Antibody Fv variants modelled against the UPF0122 protein CLH_1195

The surface covered by the antibody on the UPF0122 protein CLH_1195 of Clostridium botulinum was largely helical, with exposed methionines and leucines lying among acidic residues and lysines. All structures and effects described here were computed, not measured: each effect came from comparing how a structure prediction model rated two interfaces.

Target sequence: MEDRVEISMLMDLYSSLLTEKQRSVMALYYDDDLSLAEIAELNKTSRQAIHDLIKRCDKQLLSYESKLNLLQKSMRKEKYIMNFLEELKEKYSVSDKDYLMFKEKLENL

Starting Fv: VH: EVQLVQSGAEVKKPGASVKVSCKASGYVFILFAIHWVRQAPGQGLEWIGGINPKDGNTYYRRKFQGRVTMTADTSTSTVYMELSSLRSEDTAVYYCARVLLAFRYPGNPLAYWGQGTLVTVSS VL: DVQVTQSPSSLSASVGDRVTITCRSSQSAENIIGIDALSWYLHKPGKAPQLLIYDASIRASGVPDRFSGSGSGTDFTLTISSLQPEDFATYYCLQTRFNPWTFGQGTKVEIK

Predicted starting complex, target first:
């Protein structure tokens, strides 16, 4: 199993490339913190089958990132936006409200 | 200028609880996680856990799970760490620290630190 | 849990010396986007810790260029190219990829 925070970030970007079943199981495990046994019971299957499905989904998400780099590009964008907004704040006395508004606008470009 | 100002020193008996505050200023409070680190006398630094003030999500080192509670008050830009069932080995200087980068940056280092709060547990 | 071991535990050096401290993590600190989640701190008695290096090799703002970090994966090095009187301190590495975030045990640098 991979790191919970890292997988959550990949799911935010790539979950539309997974099946509905895959998304459901991954959300139950990583977001809702259910055990393999609890998920297996809900899906009427074995713990091993759920474990194997989660392992395959982890591998798929890592493969998508290795090829597409959407998470890496997103992190670069966030750092650039933050550096830019800090420069503006130093230069132009930007309020917290305006800072957050500008950040939201830049993130949605 | 980013500042983290912690509450004053505390002396507690075993079995009691302590709540340390960390008041943040000079930045947009909800954008950055705050973590807690302690140092017992003669020991190194030990990470306790962290909190994201935006949603209140917490992350605790397993040995503190069930004894530590971290909360954030966005109206006062203040984070609290409460440690219960105190033992003599909980005697330490407790630091709050803000992460360097906003958002869920993986591997985010601890850039800005409070002055530390000495908590002494003695009978 | 990830184990993080620093070497040496202490050292004595003169002003102007080159000092090297190593940090070894039992699991790779390299995260899924290829960043080594390893940072270095300076800590003096009675003061708060100070971030020196993050992402293994990036100097934090305001940190003198005599401090440099190198390494990847499980093995990391902090180098002080010319030790100054104000560099007397205990140095810590920190891995931040996995819960629990884990400090090395520290390296005390004493100025002769």
């Amino acid at each position: 199993m991979e790191d919970r925070v890292e997988i959550s970030m990949l799911m935010d970007l790539y979950s539309s490339l997974l099946t509905e079943k895959q998304r459901s199981v991954m959300a139950l495990y990583y977001d809702d913190d259910l055990s393999l046994a609890e998920i297996a019971e809900l899906n009427k299957t074995s713990r091993q089958a759920i474990h194997d499905l989660i392992k395959r989904c982890d591998k798929q998400l890592l493969s998508y990132e290795s090829k597409l780099n959407l998470l890496q590009k997103s992190m670069r964008k966030e750092k650039y936006i933050m550096n830019f907004l800090e420069e503006l704040k130093e230069k132009y006395s930007v309020s917290d409200k305006d800072y957050l508004m500008f950040k939201e606008k830049l993130e949605n470009l | 200028e980013v500042q983290l100002v912690q509450s004053g020193a505390e002396v507690k008996k075993p079995g009691a609880s302590v709540k340390v505050s960390c008041k943040a200023s000079g930045y947009v409070f909800i954008l950055f996680a705050i973590h807690w680190v302690r140092q017992a006398p003669g020991q190194g630094l030990e990470w306790i856990g962290g909190i994201n003030p935006k949603d209140g999500n917490t992350y605790y080192r397993r040995k503190f799970q069930g004894r530590v509670t971290m909360t954030a008050d966005t109206s006062t830009s203040t984070v609290y760490m409460e440690l219960s069932s105190l033992r003599s080995e909980d005697t330490a200087v407790y630091y709050c620290a803000r992460v360097l980068l906003a958002f869920r940056y993986p591997g985010n280092p601890l850039a800005y630190w409070g002055q530390g709060t000495l908590v002494t547990v003695s009978s | 849990d990830v184990q993080v071991t620093q070497s040496p535990s202490s050292l004595s050096a003169s002003v102007g010396d080159r000092v090297t401290i190593t940090c070894r993590s039992s699991q790779s600190a390299e995260n899924i986007i290829g960043i080594d989640a390893l940072s270095w701190y300076l800590h003096k008695p009675g003061k708060a810790p100070q971030l020196l290096i993050y992402d293994a090799s990036i100097r934090a703002s305001g940190v003198p260029d005599r401090f440099s970090g190198s390494g990847s994966g499980t093995d990391f090095t902090l180098t002080i190219s010319s030790l100054q009187p104000e560099d007397f301190a205990t140095y810590y590495c920190l891995q931040t990829r996995f819960n629990p975030w884990t400090f090395g045990q520290g390296t005390k640098v004493e100025i002769k």

Residues were numbered sequentially along each chain, not by an antibody convention. In the starting model, light-chain I32 and I33 of CDR-L1 covered a patch that included target L10, L62, L71 and M75, while light-chain R97 of CDR-L3 formed a salt bridge with target E6. CDR-H3 lay across target M9, M75, K79 and M82, and heavy-chain V28 and L31 of CDR-H1 rested on target Y99 and L100. Each mutant was made from, and compared with, the current lead, which was initially the starting Fv.

1. Heavy-chain G26W, in CDR-H1, left the prediction essentially unchanged. Glycine had only grazed target K89, and the much larger tryptophan did no more, suggesting that its ring found nothing to settle against. Heavy-chain V28 and L101 picked up packing on target D96 and M82, respectively, but the starting Fv remained the current lead.

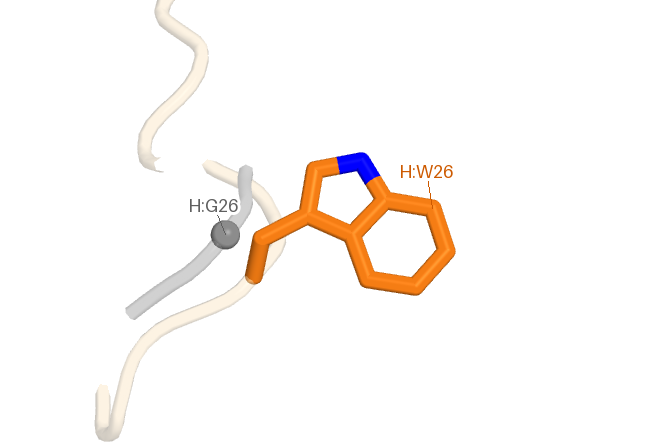
Heavy-chain G26W, with the old side chain gray and the new one orange; target residues, blue in other close-ups, were too distant to be drawn. Each close-up shows one of several predicted models, with close polar atoms joined by dashes; the discussion ignores those that don't recur across predictions.

2. Heavy-chain R104P, in CDR-H3, gave a predicted gain. Arginine had packed against target M9 and formed a salt bridge with target D12, whereas proline only brushed target M9 and M75. Elsewhere, hydrogen bonds appeared from heavy-chain Y105 to target K79 and from the heavy-chain G26 backbone to target K89. Because proline restricts backbone rotation, it may have held the loop in a shape worth more than the lost contacts. This mutant became the current lead.

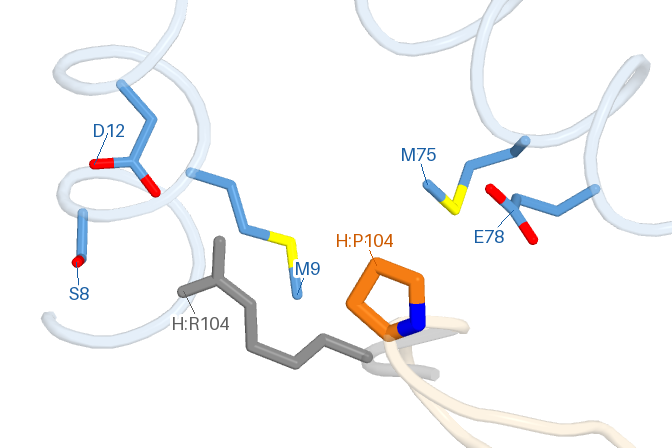
Heavy-chain R104P with target S8, M9, D12, M75 and E78.

3. Light-chain N31K, in CDR-L1, probably brought a predicted loss and was not kept. Lysine packed against target E6, which asparagine had hardly reached, but no salt bridge appeared despite the opposite charges. The adjacent light-chain I32 lost contact with target L71, and both hydrogen bonds acquired in mutant 2 disappeared. The longer side chain may have disturbed the seating of the loop.

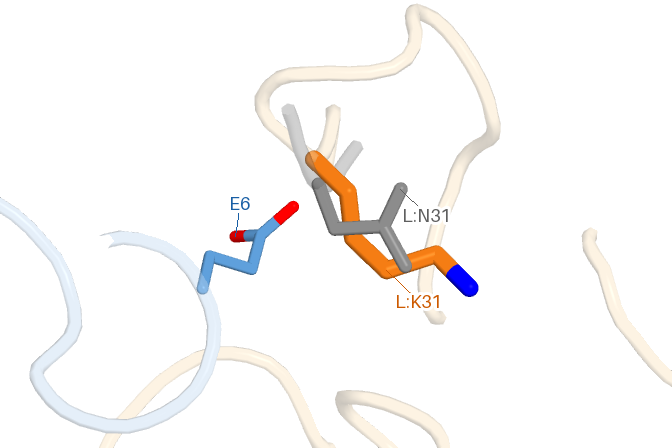
Light-chain N31K beside target E6.

4. For heavy-chain R98M and P106F, combined in CDR-H3, the likely result was a predicted loss. Methionine gave up arginine's marginal contact with target M82. Phenylalanine lay against target V5, E6 and M9, where proline had covered target M9 and M75, and heavy-chain Y105 exchanged its contacts with target K79 for others with target M9 and L71. The two effects could not be separated, and neither change was retained.

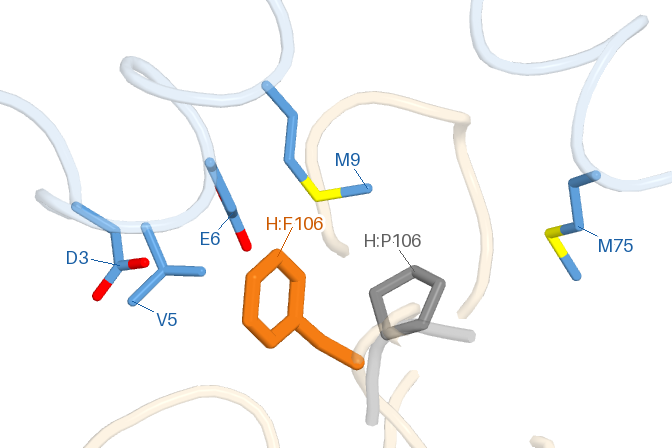
Heavy-chain P106F with target D3, V5, E6, M9 and M75.

5. Light-chain N31F produced a predicted loss and was set aside. Phenylalanine made fuller contact with target E6 than asparagine had, and the light-chain I32 backbone gained a hydrogen bond to that residue. As with lysine, however, the heavy-chain hydrogen bonds to target K79 and K89 were lost. Closer contact at this edge apparently came at the expense of the fit elsewhere.

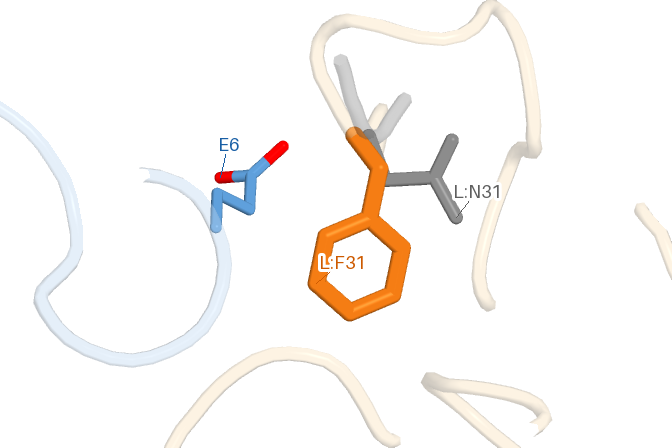
Light-chain N31F next to target E6.

6. Pairing heavy-chain V28H in CDR-H1 with heavy-chain P106Y led to a large predicted loss, and both were dropped. Valine had packed against target D96, Y99 and L100, and proline against target M9 and M75. The mutant could not be placed reliably on the target, so its contacts were unknown. Either of the bulkier rings might have been responsible.

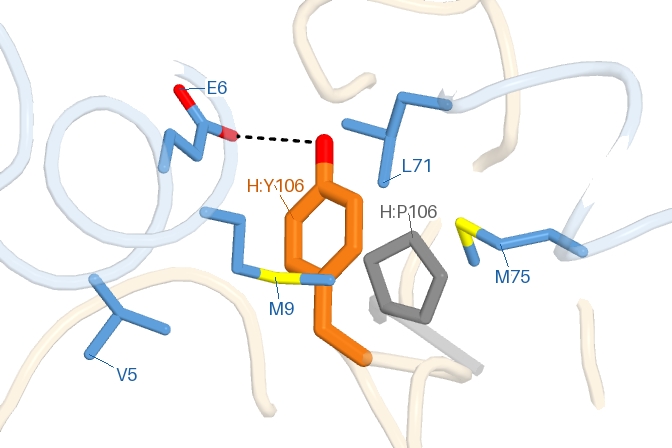
Heavy-chain P106Y with target V5, E6, M9, L71 and M75.

7. Heavy-chain G26E was predicted to be neutral and was not adopted. In the current lead, glycine made a backbone hydrogen bond to target K89; glutamate merely skimmed that lysine and formed no salt bridge. Together with mutant 1, this suggested a tolerant, peripheral position where neither bulk nor negative charge added much.

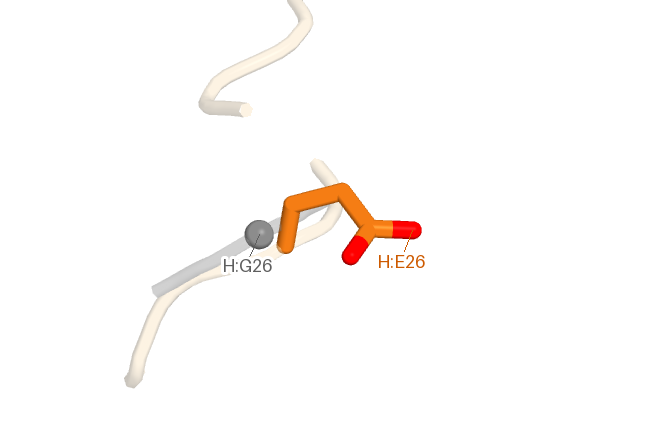
Heavy-chain G26E, with no target residue near enough to be drawn.

8. With heavy-chain A102Q, in CDR-H3, the model returned a predicted gain. Alanine had scarcely reached target M82 and K103, whereas glutamine packed against target M82 and hydrogen-bonded to target Y99 and K103. Its methylene groups and terminal amide plausibly suited this mixed nonpolar and polar site, although the comparison did not establish that the new bonds were required. A salt bridge between light-chain D55 and target K79 was lost. The change joined heavy-chain R104P in the current lead.

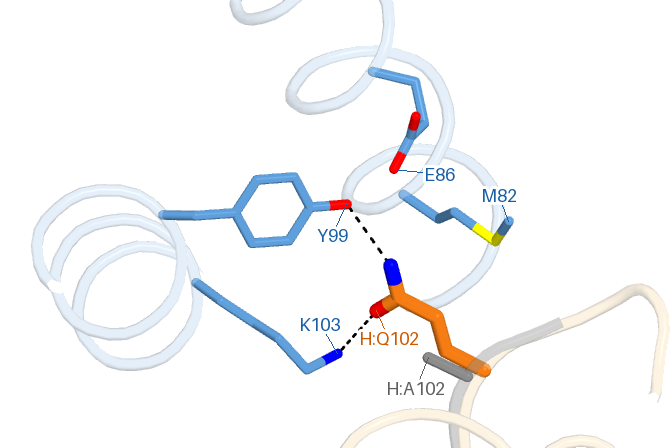
Heavy-chain A102Q among target M82, E86, Y99 and K103.

9. Light-chain F98Y, in CDR-L3, resulted in a predicted loss and was discarded. Both rings packed against target D3, and the added hydroxyl found no hydrogen-bond partner on the target. Farther away, heavy-chain P104 and P106 lost their packing on target M75 while heavy-chain F103 gained it. The local contacts did not explain the outcome.

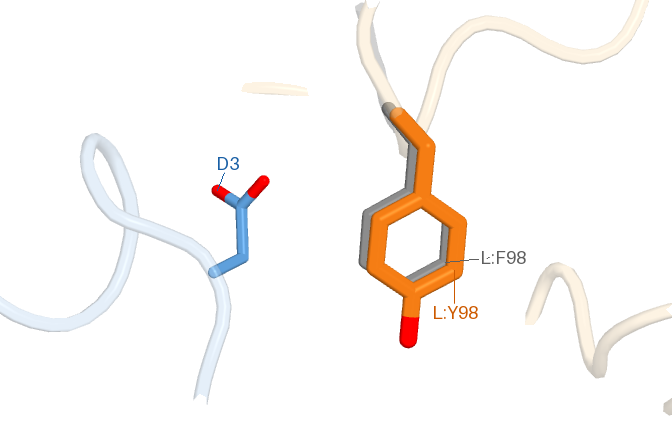
Light-chain F98Y beside target D3.

10. Light-chain I32K, in CDR-L1, caused a large predicted loss. Isoleucine had sat against target E6 and three target leucines, L10, L62 and L71; with lysine, no dependable arrangement of the complex emerged. Burying a charge among leucines would cost it its hydration, which may have outweighed any attraction to target E6. The current lead kept isoleucine.

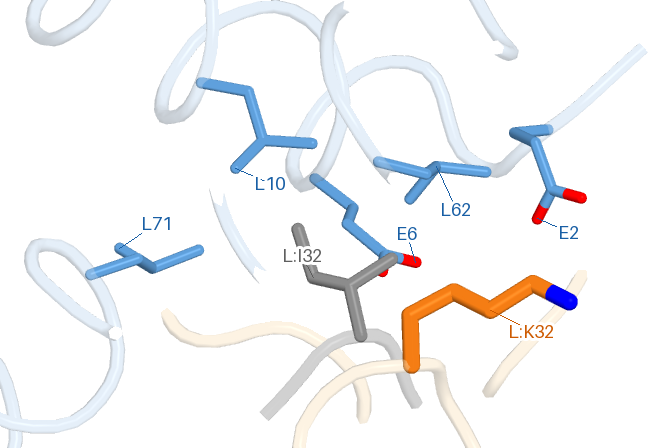
Light-chain I32K with target E2, E6, L10, L62 and L71.

11. Heavy-chain Q102G and P104G together incurred a large predicted loss and were not carried forward. Position 102 lost its packing on target M82 and its hydrogen bonds to target Y99 and K103. Proline 104 had packed against target M75 in the current lead, but glycine only grazed it, and heavy-chain Y105 also lost its packing there. Two nearby glycines may have made CDR-H3 too flexible, though this mutant alone could not apportion the effect.

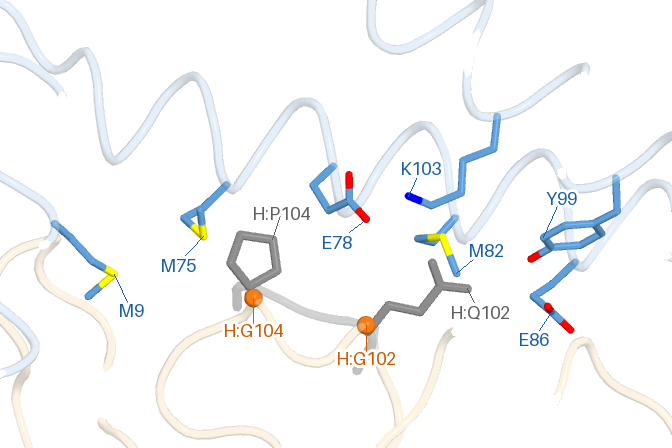
Heavy-chain Q102G and P104G with target M9, M75, E78, M82, E86, Y99 and K103.

12. For heavy-chain Y27K, in CDR-H1, the predicted loss was large. Tyrosine had made only faint contact with target K89 and D96, while lysine packed against target D96 and made a backbone hydrogen bond to it. However, heavy-chain L31 lost target Y99, and heavy-chain Q102 moved from target M82 and Y99 to target E78. The aromatic ring may have supported CDR-H1 from within and so positioned other contact residues. Tyrosine was retained.

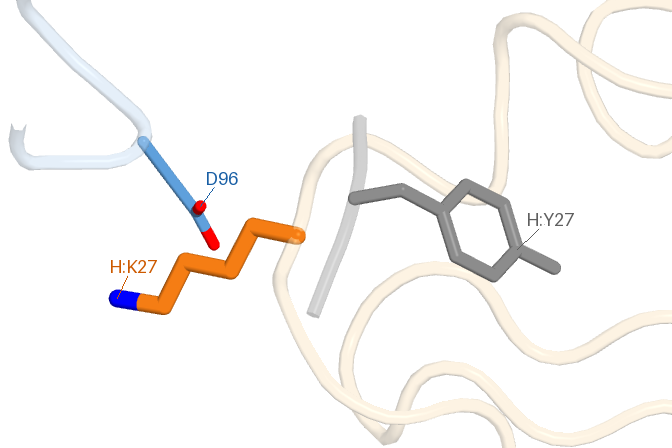
Heavy-chain Y27K near target D96, with the old binder laid onto the new pose.

13. Light-chain N31E gave a large predicted loss and was rejected. Asparagine had lain just within reach of target E6, and the glutamate mutant could not be positioned with confidence. Repulsion between the two carboxylates was possible, but charge alone would not account for the lysine and phenylalanine results. A role for asparagine in shaping CDR-L1 would fit all three.

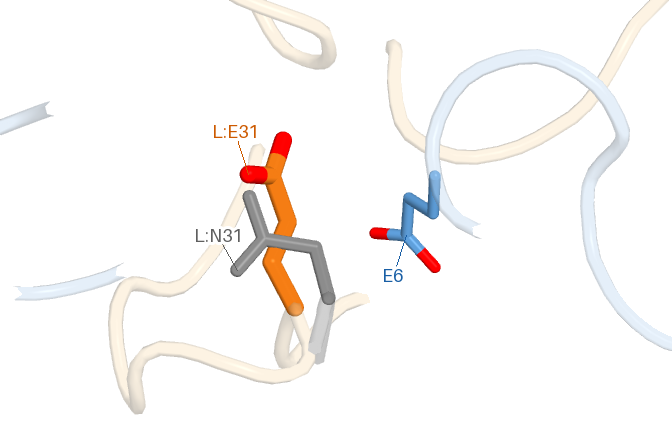
Light-chain N31E alongside target E6.

14. Heavy-chain Q102G on its own made no appreciable difference to the prediction, and glutamine stayed. Glycine lost the hydrogen bonds to target Y99 and K103 and only brushed target M82 and K103. Meanwhile, heavy-chain F103 gained packing on target M75, E78 and K79, perhaps in compensation. The glutamine contacts thus appeared dispensable, and the loss in mutant 11 pointed to heavy-chain P104G, either alone or in combination with the second glycine.

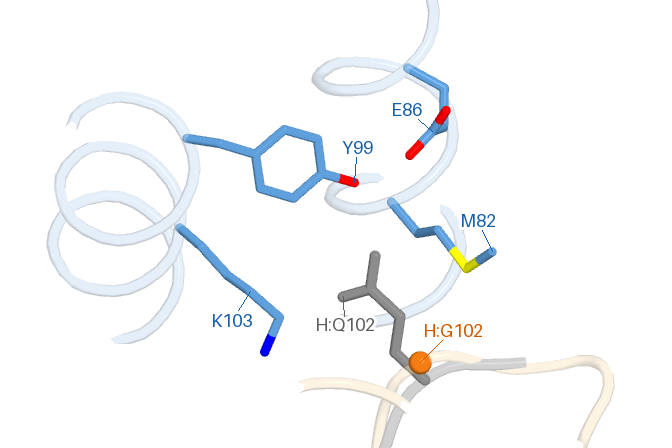
Heavy-chain Q102G with target M82, E86, Y99 and K103.

15. Light-chain I33Y, in CDR-L1, was followed by a large predicted loss and was not kept. Isoleucine had packed against target L71, Q72 and M75 and made a backbone hydrogen bond to target Q72. The model gave no trustworthy placement for the mutant. The long, flat phenol side chain may have been too large for a site that accommodated a compact, branched one.

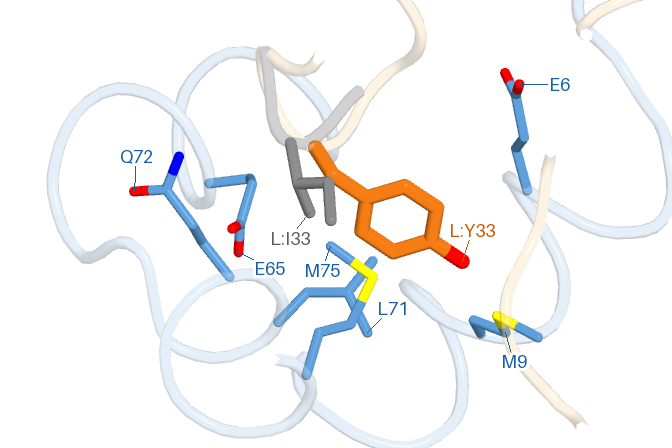
Light-chain I33Y with target E6, M9, E65, L71, Q72 and M75.

16. Combining heavy-chain P104I with light-chain I32Y yielded a large predicted loss, leaving the current lead in place. The proline had rested on target M75, and the isoleucine on target E6, L10, L62 and L71. The modelled complex was too uncertain for new contacts to be assigned. A looser CDR-H3, crowding at the target leucines, or both could have contributed.

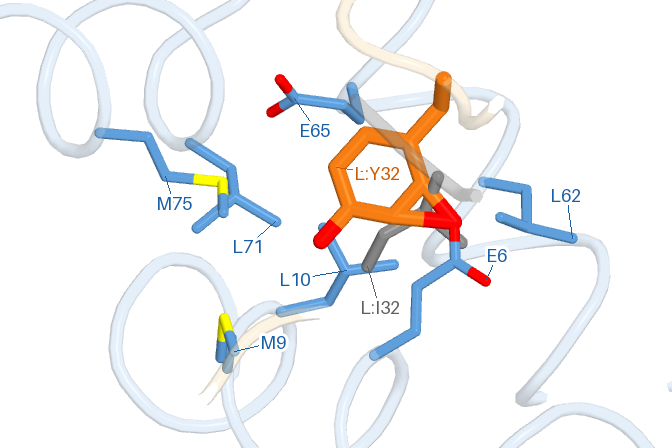
Light-chain I32Y with target E6, M9, L10, L62, E65, L71 and M75.

17. Light-chain I32H registered a large predicted loss and was dropped. Histidine kept the packing on target E6 and L62 and added a hydrogen bond to target E2 and a backbone hydrogen bond to target E6. It lost isoleucine's contacts with target L10 and L71, and heavy-chain P104, Y105 and P106 all ceased to pack on target M75. The polar contacts seemed a poor exchange for that hydrophobic packing.

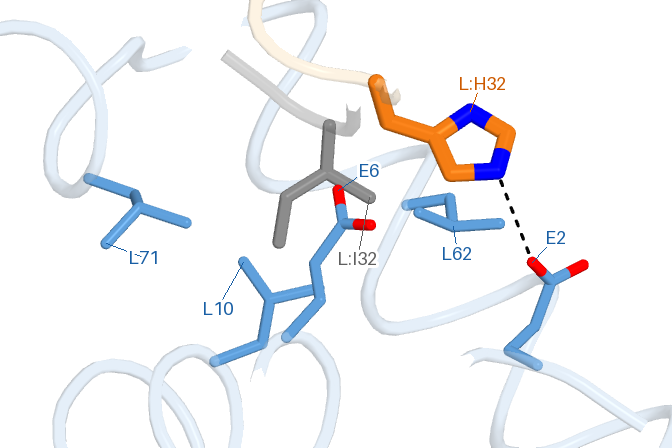
Light-chain I32H with target E2, E6, L10, L62 and L71.

18. Heavy-chain L101Y and P106L, both in CDR-H3, produced a slight predicted gain. Tyrosine 101 packed against target K79, whereas the original leucine had contacted target M82. Leucine 106 preserved proline's contact with target M75 and extended to target E6 and M9, although heavy-chain P104 lost its packing on target M75. Broader coverage of the methionines may have helped, but neither change was tested alone. Both entered the current lead.

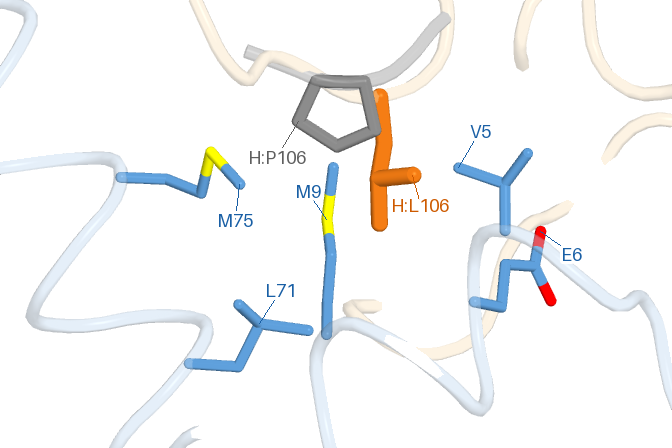
Heavy-chain P106L with target V5, E6, M9, L71 and M75.

19. Light-chain I33S came out as a predicted loss and was not retained. Serine preserved the backbone hydrogen bond to target Q72 but gave up isoleucine's packing against target L71, Q72 and M75. New heavy-chain contacts with target M9, K89 and L100 did not make up the difference. Taken with the tyrosine result, this suggested a need for a nonpolar side chain of intermediate size.

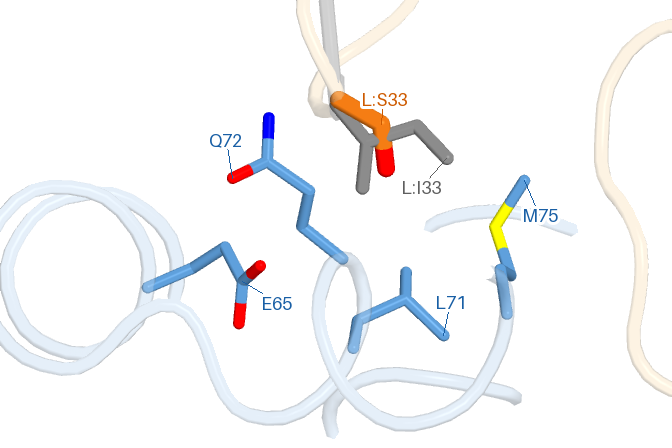
Light-chain I33S with target E65, L71, Q72 and M75.

The best design overall was mutant 18, which carried heavy-chain L101Y, A102Q, R104P and P106L with an unaltered light chain. It represented a large predicted gain over the starting Fv, and its interface was modelled with moderate confidence.

Final Fv: VH: EVQLVQSGAEVKKPGASVKVSCKASGYVFILFAIHWVRQAPGQGLEWIGGINPKDGNTYYRRKFQGRVTMTADTSTSTVYMELSSLRSEDTAVYYCARVLYQFPYLGNPLAYWGQGTLVTVSS VL: DVQVTQSPSSLSASVGDRVTITCRSSQSAENIIGIDALSWYLHKPGKAPQLLIYDASIRASGVPDRFSGSGSGTDFTLTISSLQPEDFATYYCLQTRFNPWTFGQGTKVEIK

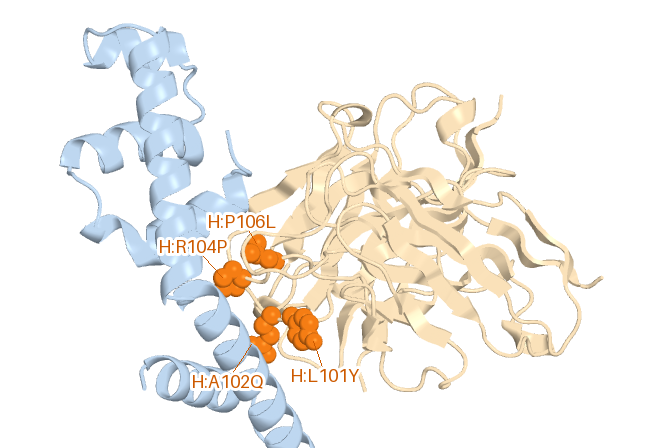
The whole final complex, with the target pale blue, the binder pale orange and the side chains that differ from the start as orange spheres.

Against this target, the predictions favored medium-sized, branched hydrophobic side chains in CDR-L1: light-chain I32 on target L10, L62 and L71, and light-chain I33 on target L71, Q72 and M75. Every charged, polar or aromatic replacement tried at these positions brought a predicted loss. Nearby, asparagine was preferred at light-chain 31, and phenylalanine over tyrosine at light-chain 98. The salt bridge from light-chain R97 to target E6 and the packing of heavy-chain V28 and L31 on target Y99 and L100 were present in the final model, although none of these residues was varied alone.

In CDR-H3, the predictions favored proline at heavy-chain 104, even at the price of a salt bridge, with heavy-chain Y105 and L106 covering target M9 and M75 between them. Heavy-chain Y101 and L106 were slightly preferred as a pair. At heavy-chain 102, glutamine reaching target M82, Y99 and K103 was better than alanine, though glycine did about as well while proline 104 remained. The predictions argued against placing glycine at both heavy-chain 102 and 104, replacing heavy-chain Y27 with lysine, and trading packing on the target's leucines and methionines for polar contacts with its neighboring acidic residues.